The target is a pyrimidine 5'-nucleotidase from Pseudomonadota.

Target sequence: MQQQSEITCRAASPGPDLRHLDTWVFDLDHTLYTVDGDQHTAMEERICRFVQQHLGMARDPAWALQKRYLQDYGSTLAGLIRHHGIDPDHYHDEINDIAGLALKPAPQLRSGLARLPGRRLVFTNNCGRFARAVLDRLEIADLFCAIVDAKALDFRAKPDPAAYAALVALQGVHADRAVLFEDSARNLVPANALGMTTVWLNNGLGQSYWRIATPELHIDHETGNLTQFLHSIRV

Starting binder: SKDELVKLAFAVYDKLKEQSGEKEAVSLIKVVAEAIKNGVDEDKIKSALEKVKNSDNINEAFIEFLKVLRK

Predicted starting complex, target first:
Amino acid sequence: MQQQSEITCRAASPGPDLRHLDTWVFDLDHTLYTVDGDQHTAMEERICRFVQQHLGMARDPAWALQKRYLQDYGSTLAGLIRHHGIDPDHYHDEINDIAGLALKPAPQLRSGLARLPGRRLVFTNNCGRFARAVLDRLEIADLFCAIVDAKALDFRAKPDPAAYAALVALQGVHADRAVLFEDSARNLVPANALGMTTVWLNNGLGQSYWRIATPELHIDHETGNLTQFLHSIRV
Amino acid sequence: SKDELVKLAFAVYDKLKEQSGEKEAVSLIKVVAEAIKNGVDEDKIKSALEKVKNSDNINEAFIEFLKVLRK
């Protein structure tokens, strides 16, 4: 008789129990879509050139300022508005490149999102027009009931706790029944403090720095693949 | 009306952070979030925030704010 090993189906392993959730909040950039390292570098260079041109700075000081504002204000744009009165529409028009992303329909992500009971929201430091364009290209826009964007936040970027107050107020979020999906670990800190479930998207784009810099942060779940995670959870 | 609530929350958050500290400012956010969760009327939340915004003694005003909204 031929011996057959019992095959354990790895796809059948029970995932996290998230049946208490009715509100699913997603960061946009590097969470609902990702880019390769060359695209990421190109975006950072566009920001640097914007800073150079609009503030009359050499590259090295502009790069340093870009990183300092990102660190201090949660986004380079937030610092540019606060200290230099930069027009956010002008900034977004120069920085966001929807065509260059070459986004394609994401049917497996769509089916994972469709499993989620209740409301799906976008919570982004980016502009709503770009967010809508991304969701349209991925063919998931109809699954989201709202986009809370940089303008709705009066350009107070995550991880500023005030941004999360705006999210809660604008959308009536019950934190204990909500989850935040984020690639930047520091952006999970205020969500955790409010009692939201936290999911860190460890996607390899250098965002691990914030995880190391935030060792005290409790992260409820970590994944390198959002789509796989959404299919694995119990809802 | 939600926009007005957000702007008022921002103003009070900034005032608390500058005058009392980040811990108090973060506590404001938690209290507002809890009030919204519990169905507290938006106008009551705004009124409580306005009292803190307009106060000459931020610490006393914040303590009263907590009493008003935690119930």

All structures and binding effects described here are computed, not measured.

## Variant 1: positions 2 and 30

With binder mutations K2->D and K30->R, predicted affinity falls. Neither this variant nor the starting design docks convincingly, so contacts cannot explain the difference. The starting design remains the reference, the best design so far.

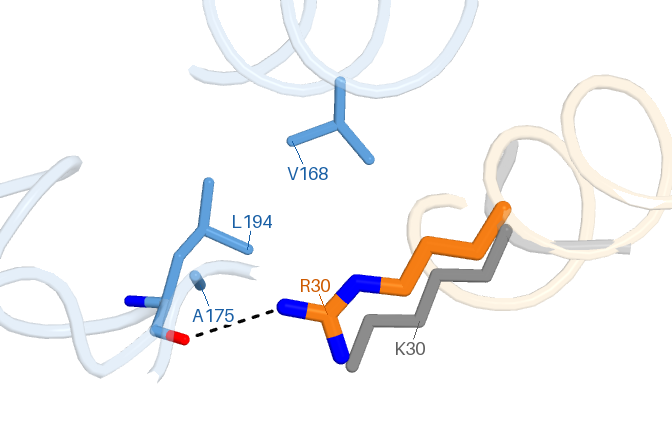
K30->R near target V168, A175 and L194, with the old binder overlaid on the new pose (old side chain gray, new orange, target blue). Throughout, dashed lines are the polar contacts of just the one model drawn; the text goes by what most predictions agree on, which may be fewer bonds.

## Variant 2: positions 30 and 36

Pairing K30->R with I36->V comes out behind in the prediction. Both mutations are conservative changes in helix 2, and the binder's placement remains too uncertain to interpret. Neither is kept.

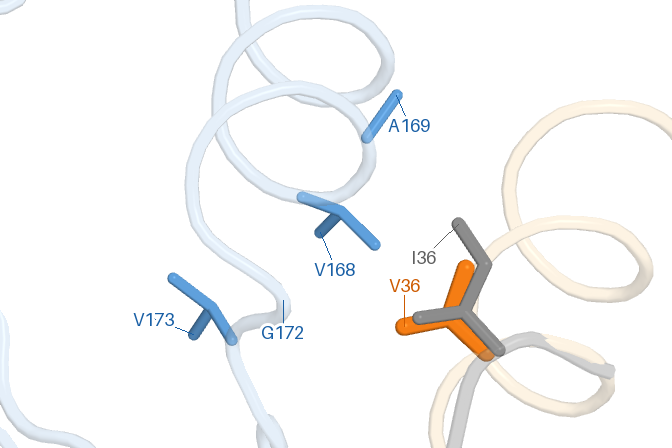
I36->V with target V168, A169, G172 and V173.

## Variant 3: positions 36 and 37

I36->V and K37->L raise predicted affinity sharply. A credible pose emerges, with binder V36 against target A169 and binder L37 against target V168, G172, V173 and H174. Nonpolar side chains plausibly suit this largely uncharged helix end and loop, though neither mutation is tested alone here. This variant becomes the reference.

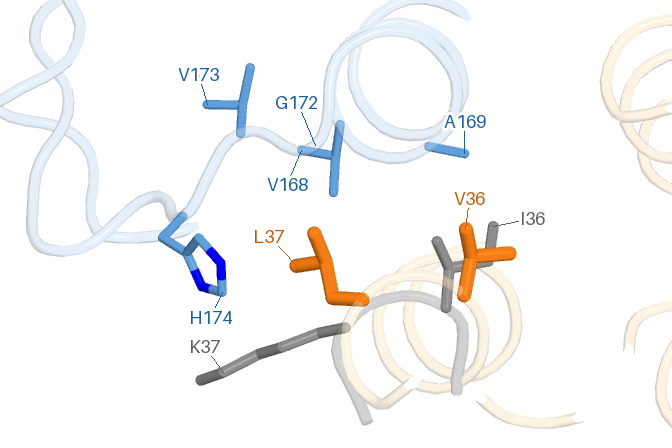
K37->L and I36->V with target V168, A169, G172, V173 and H174, the old binder overlaid on the new pose.

## Variant 4: position 42

On its own, E42->K causes a large fall in predicted affinity. The original glutamate in helix 3 has no consistent contact with the target, yet reversing its charge leaves the docking uncertain. The contacts offer no explanation, and the reference stands.

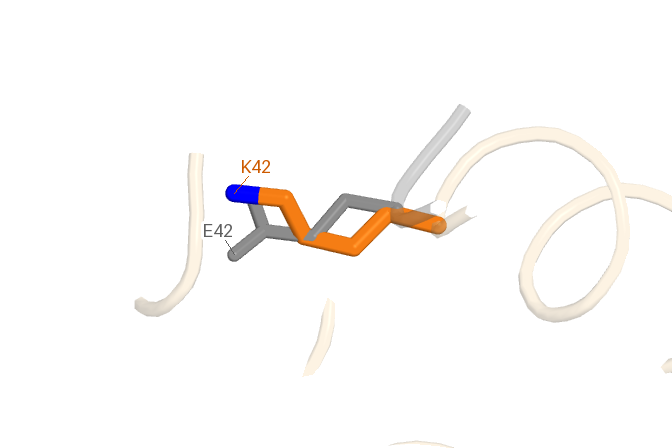
E42->K, with no target residue near enough to draw.

## Variant 5: positions 13, 29 and 37

The combination Y13->L, I29->V and L37->K comes out behind in the prediction and is discarded. Leucine at binder position 13 still touches target A162 but cannot make tyrosine's hydrogen bond to D160. In a shifted pose, binder V29 adds target P161, Y164 and L194 to its contact with A165. Binder K37 forms a salt bridge with target D176 but gives up V168, G172 and V173. The lost hydrogen bond and packing may outweigh the gains.

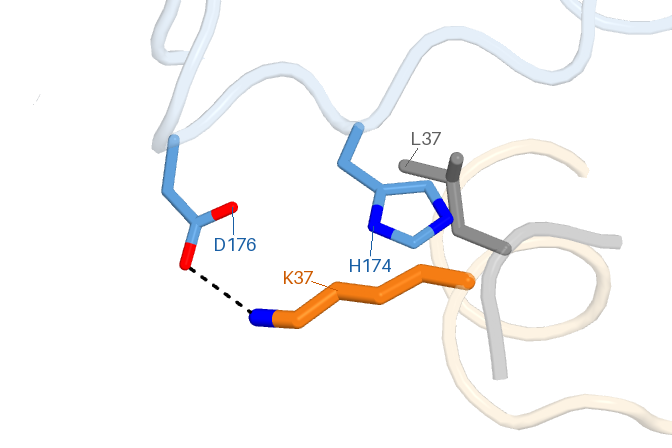
L37->K with target H174 and D176, the old binder overlaid on the new pose.

## Variant 6: position 9

Predicted affinity rises with A9->I. The alanine in helix 1 makes no lasting contact, whereas isoleucine reaches target A166 and L170, probably filling space over this nonpolar surface. The pose adjusts, bringing binder V6 onto target L153 and breaking the hydrogen bond between binder Y13 and target D160. I9 enters the reference.

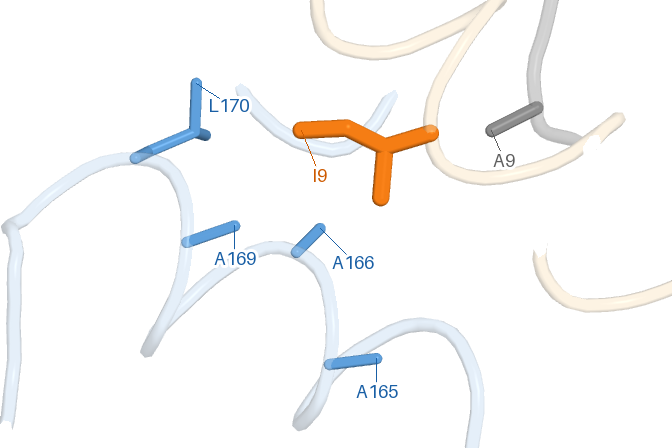
A9->I with target A165, A166, A169 and L170.

## Variant 7: position 29

I29->L leaves predicted affinity essentially unchanged. Isoleucine touches target A165, and leucine extends this to P161 and A162. As the binder shifts, however, its L5, V6 and I9 lose contacts with target L170, L153 and A166, respectively, while others form. Gains and losses appear to cancel, and the reference keeps I29.

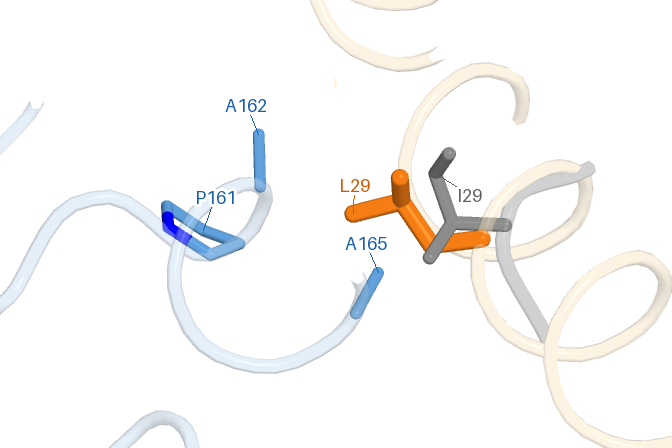
I29->L with target P161, A162 and A165, the old binder overlaid on the new pose.

## Variant 8: positions 2, 10, 33 and 36

When K2->R, F10->L, A33->V and V36->I are combined, predicted affinity falls steeply. Binder F10 had covered target L153, R156, A162 and A166; the smaller leucine loses L153 and A166 while picking up D154. Binder residues 33 and 36 move from target G172 to V168 and A169, respectively, and binder R2 gains a hydrogen bond to the target backbone at A169. Losing the broad aromatic ring is a plausible cause, though not an isolated one. All four mutations are dropped.

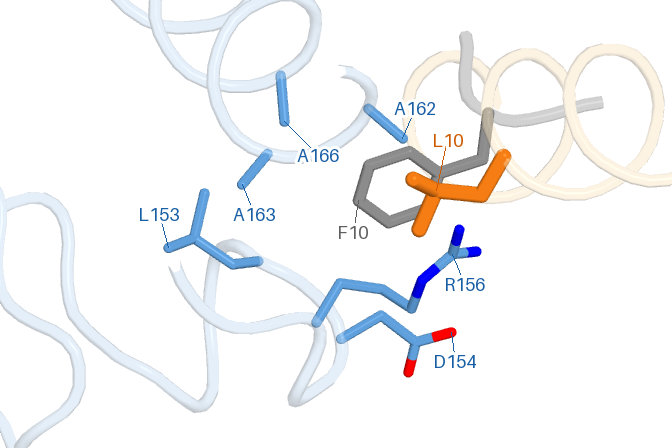
F10->L with target L153, D154, R156, A162, A163 and A166.

## Variant 9: positions 29 and 37

Together, I29->L and L37->K come out ahead in the prediction. Binder L29 again spans target P161, A162 and A165. Binder K37 gives up leucine's contact with target G172, retains H174 and forms a salt bridge with D176. Since I29->L alone was neutral, the lysine seems to help in this setting, perhaps through the pair's joint effect on the pose. Both are carried forward.

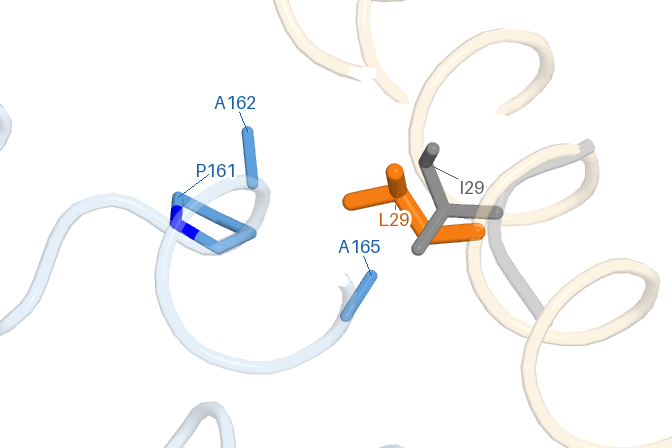
I29->L with target P161, A162 and A165, the old binder overlaid on the new pose.

## Variant 10: positions 26, 32, 33 and 42

V26->M, V32->I, A33->V and E42->K raise predicted affinity and make the new reference. Binder M26 reaches target P161, where valine had no regular partner. Binder V33 rests against target V168 and L194, which alanine only grazed, and binder I32 brushes target A165 and A169. Fuller nonpolar packing along helix 2 may explain the gain. Binder K42 now donates a hydrogen bond to the target backbone at L170; given its poor showing in variant 4, its effect may depend on context or be masked by the other mutations.

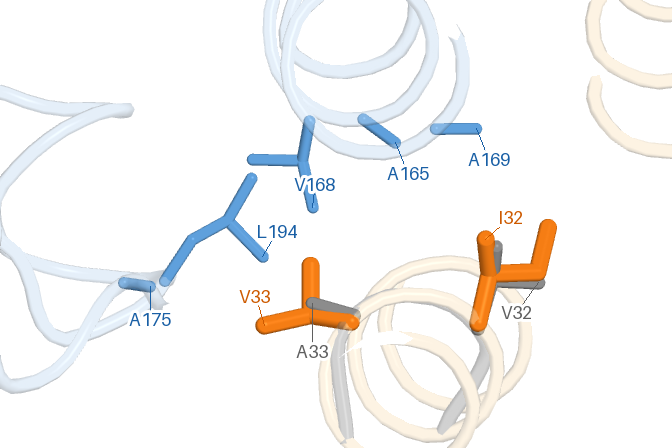
A33->V and V32->I with target A165, V168, A169, A175 and L194.

## Variant 11: positions 2, 13 and 66

The set K2->D, Y13->K and L66->K comes out ahead in the prediction and is adopted. Binder K13 preserves tyrosine's contact with target A162 and adds a salt bridge to D160, although it also approaches the positive R156. Binder residue 2 touches target L170 with either charge, and residue 66 in helix 4 stays off the interface. The salt bridge is the likeliest contributor, but its share cannot be separated.

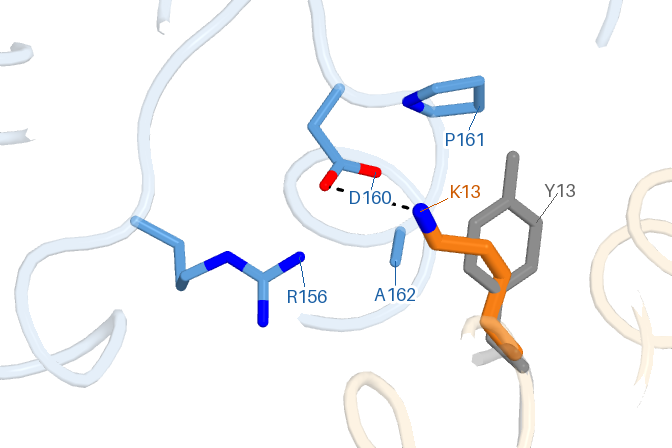
Y13->K with target R156, D160, P161 and A162.

## Variant 12: positions 6, 7 and 26

Predicted affinity falls with V6->P, K7->R and M26->R, so the reference is retained. Binder R26 abandons methionine's packing against target P161 and L194, a patch probably ill suited to a charge. Binder P6 keeps target L153 and L170 and adds A166, but proline may strain helix 1. Binder residue 7 touches target D154 either way.

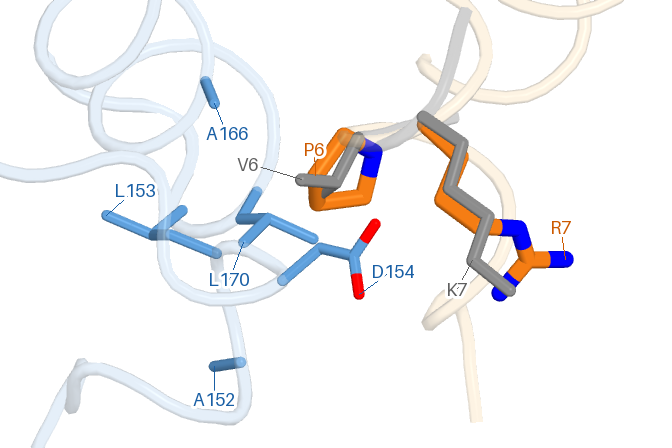
V6->P and K7->R with target A152, L153, D154, A166 and L170.

## Variant 13: position 37

K37->L makes no appreciable difference to predicted affinity. The binder exchanges its salt bridge with target D176 for packing against H174. In this background the two interactions seem interchangeable, and K37 stays in the reference.

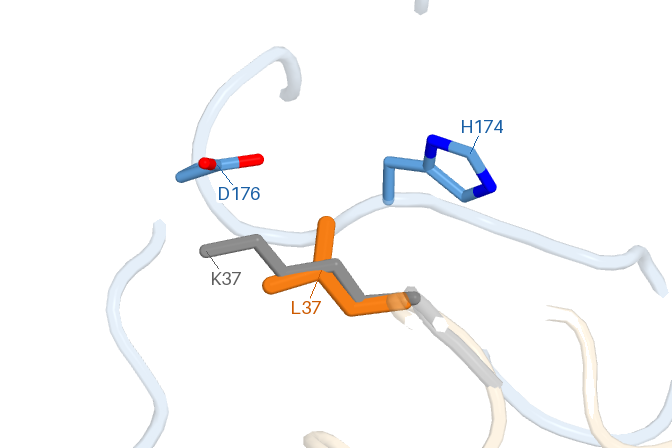
K37->L with target H174 and D176.

## Variant 14: positions 10, 13, 14 and 42

With F10->D, K13->H, D14->N and K42->L, the variant comes out far behind in the prediction and is set aside. No dependable pose remains. In the reference, binder F10 lies across target L153, R156, D160, A162 and A163, binder K13 and D14 pair with target D160 and R156, respectively, and binder K42 only skims the surface. Replacing the ring with a small acid while removing both neighboring charges probably dismantles this part of the interface.

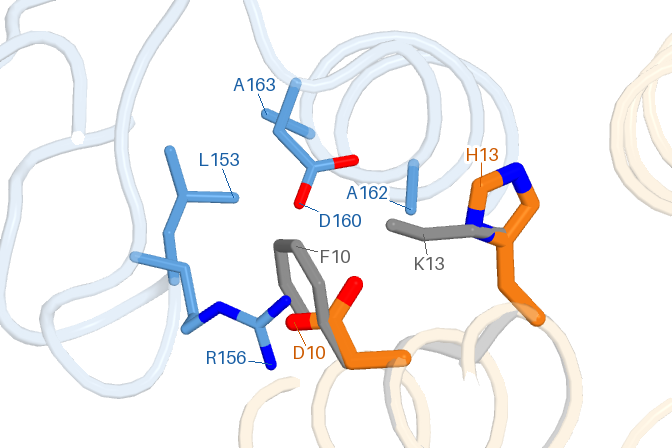
F10->D and K13->H with target L153, R156, D160, A162 and A163, the variant overlaid on the earlier pose.

## Variant 15: position 6

V6->F lowers predicted affinity and is not kept. Phenylalanine retains valine's contacts with target L153 and L170 and adds A152 and D154. However, binder K7, I9 and F10 lose contact with target D154, A162 and D160, respectively. The bulky ring may disturb its neighbors' fit despite touching more of the target itself.

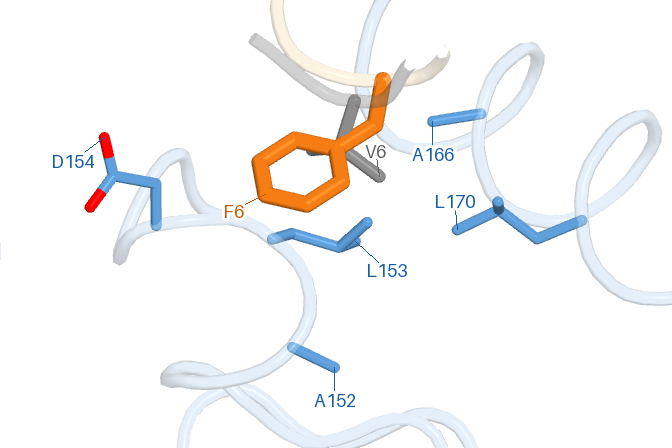
V6->F with target A152, L153, D154, A166 and L170.

## What the predictions favor

Variant 11 is the best design overall, with a confidently modelled interface and predicted affinity far above the start.

Final binder: SDDELVKLIFAVKDKLKEQSGEKEAMSLLKVIVEAVKNGVDKDKIKSALEKVKNSDNINEAFIEFKKVLRK

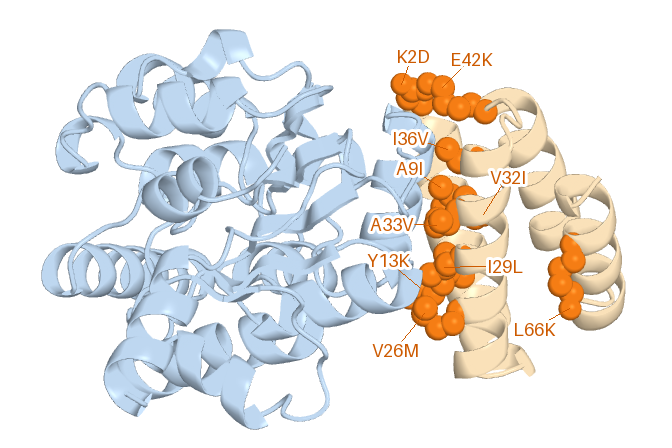
The final complex, with the target pale blue, the binder pale orange and side chains changed from the start as orange spheres.

The predictions favor two binder helices covering the target's alanine-rich helix and its flanks with nonpolar side chains. On helix 1, a compact V6 meets target L153 and L170, a branched I9 covers target A162, A165 and A166, and an aromatic F10 lies between target L153, R156 and A162. On helix 2, binder M26, L29, V33 and V36 form a hydrophobic strip over target P161, A165, V168, A169 and L194.

Complementary charges suit the edges: binder K13 faces target D160, and binder D14 faces target R156. Binder position 37 accepts either lysine for target D176 or leucine for target H174.

The clearest thing to avoid is a bulky ring at binder position 6. Proline there, arginine at 26, a smaller or acidic residue at 10, and loss of the charges at 13 and 14 also look unfavorable, although each was tried only alongside other mutations.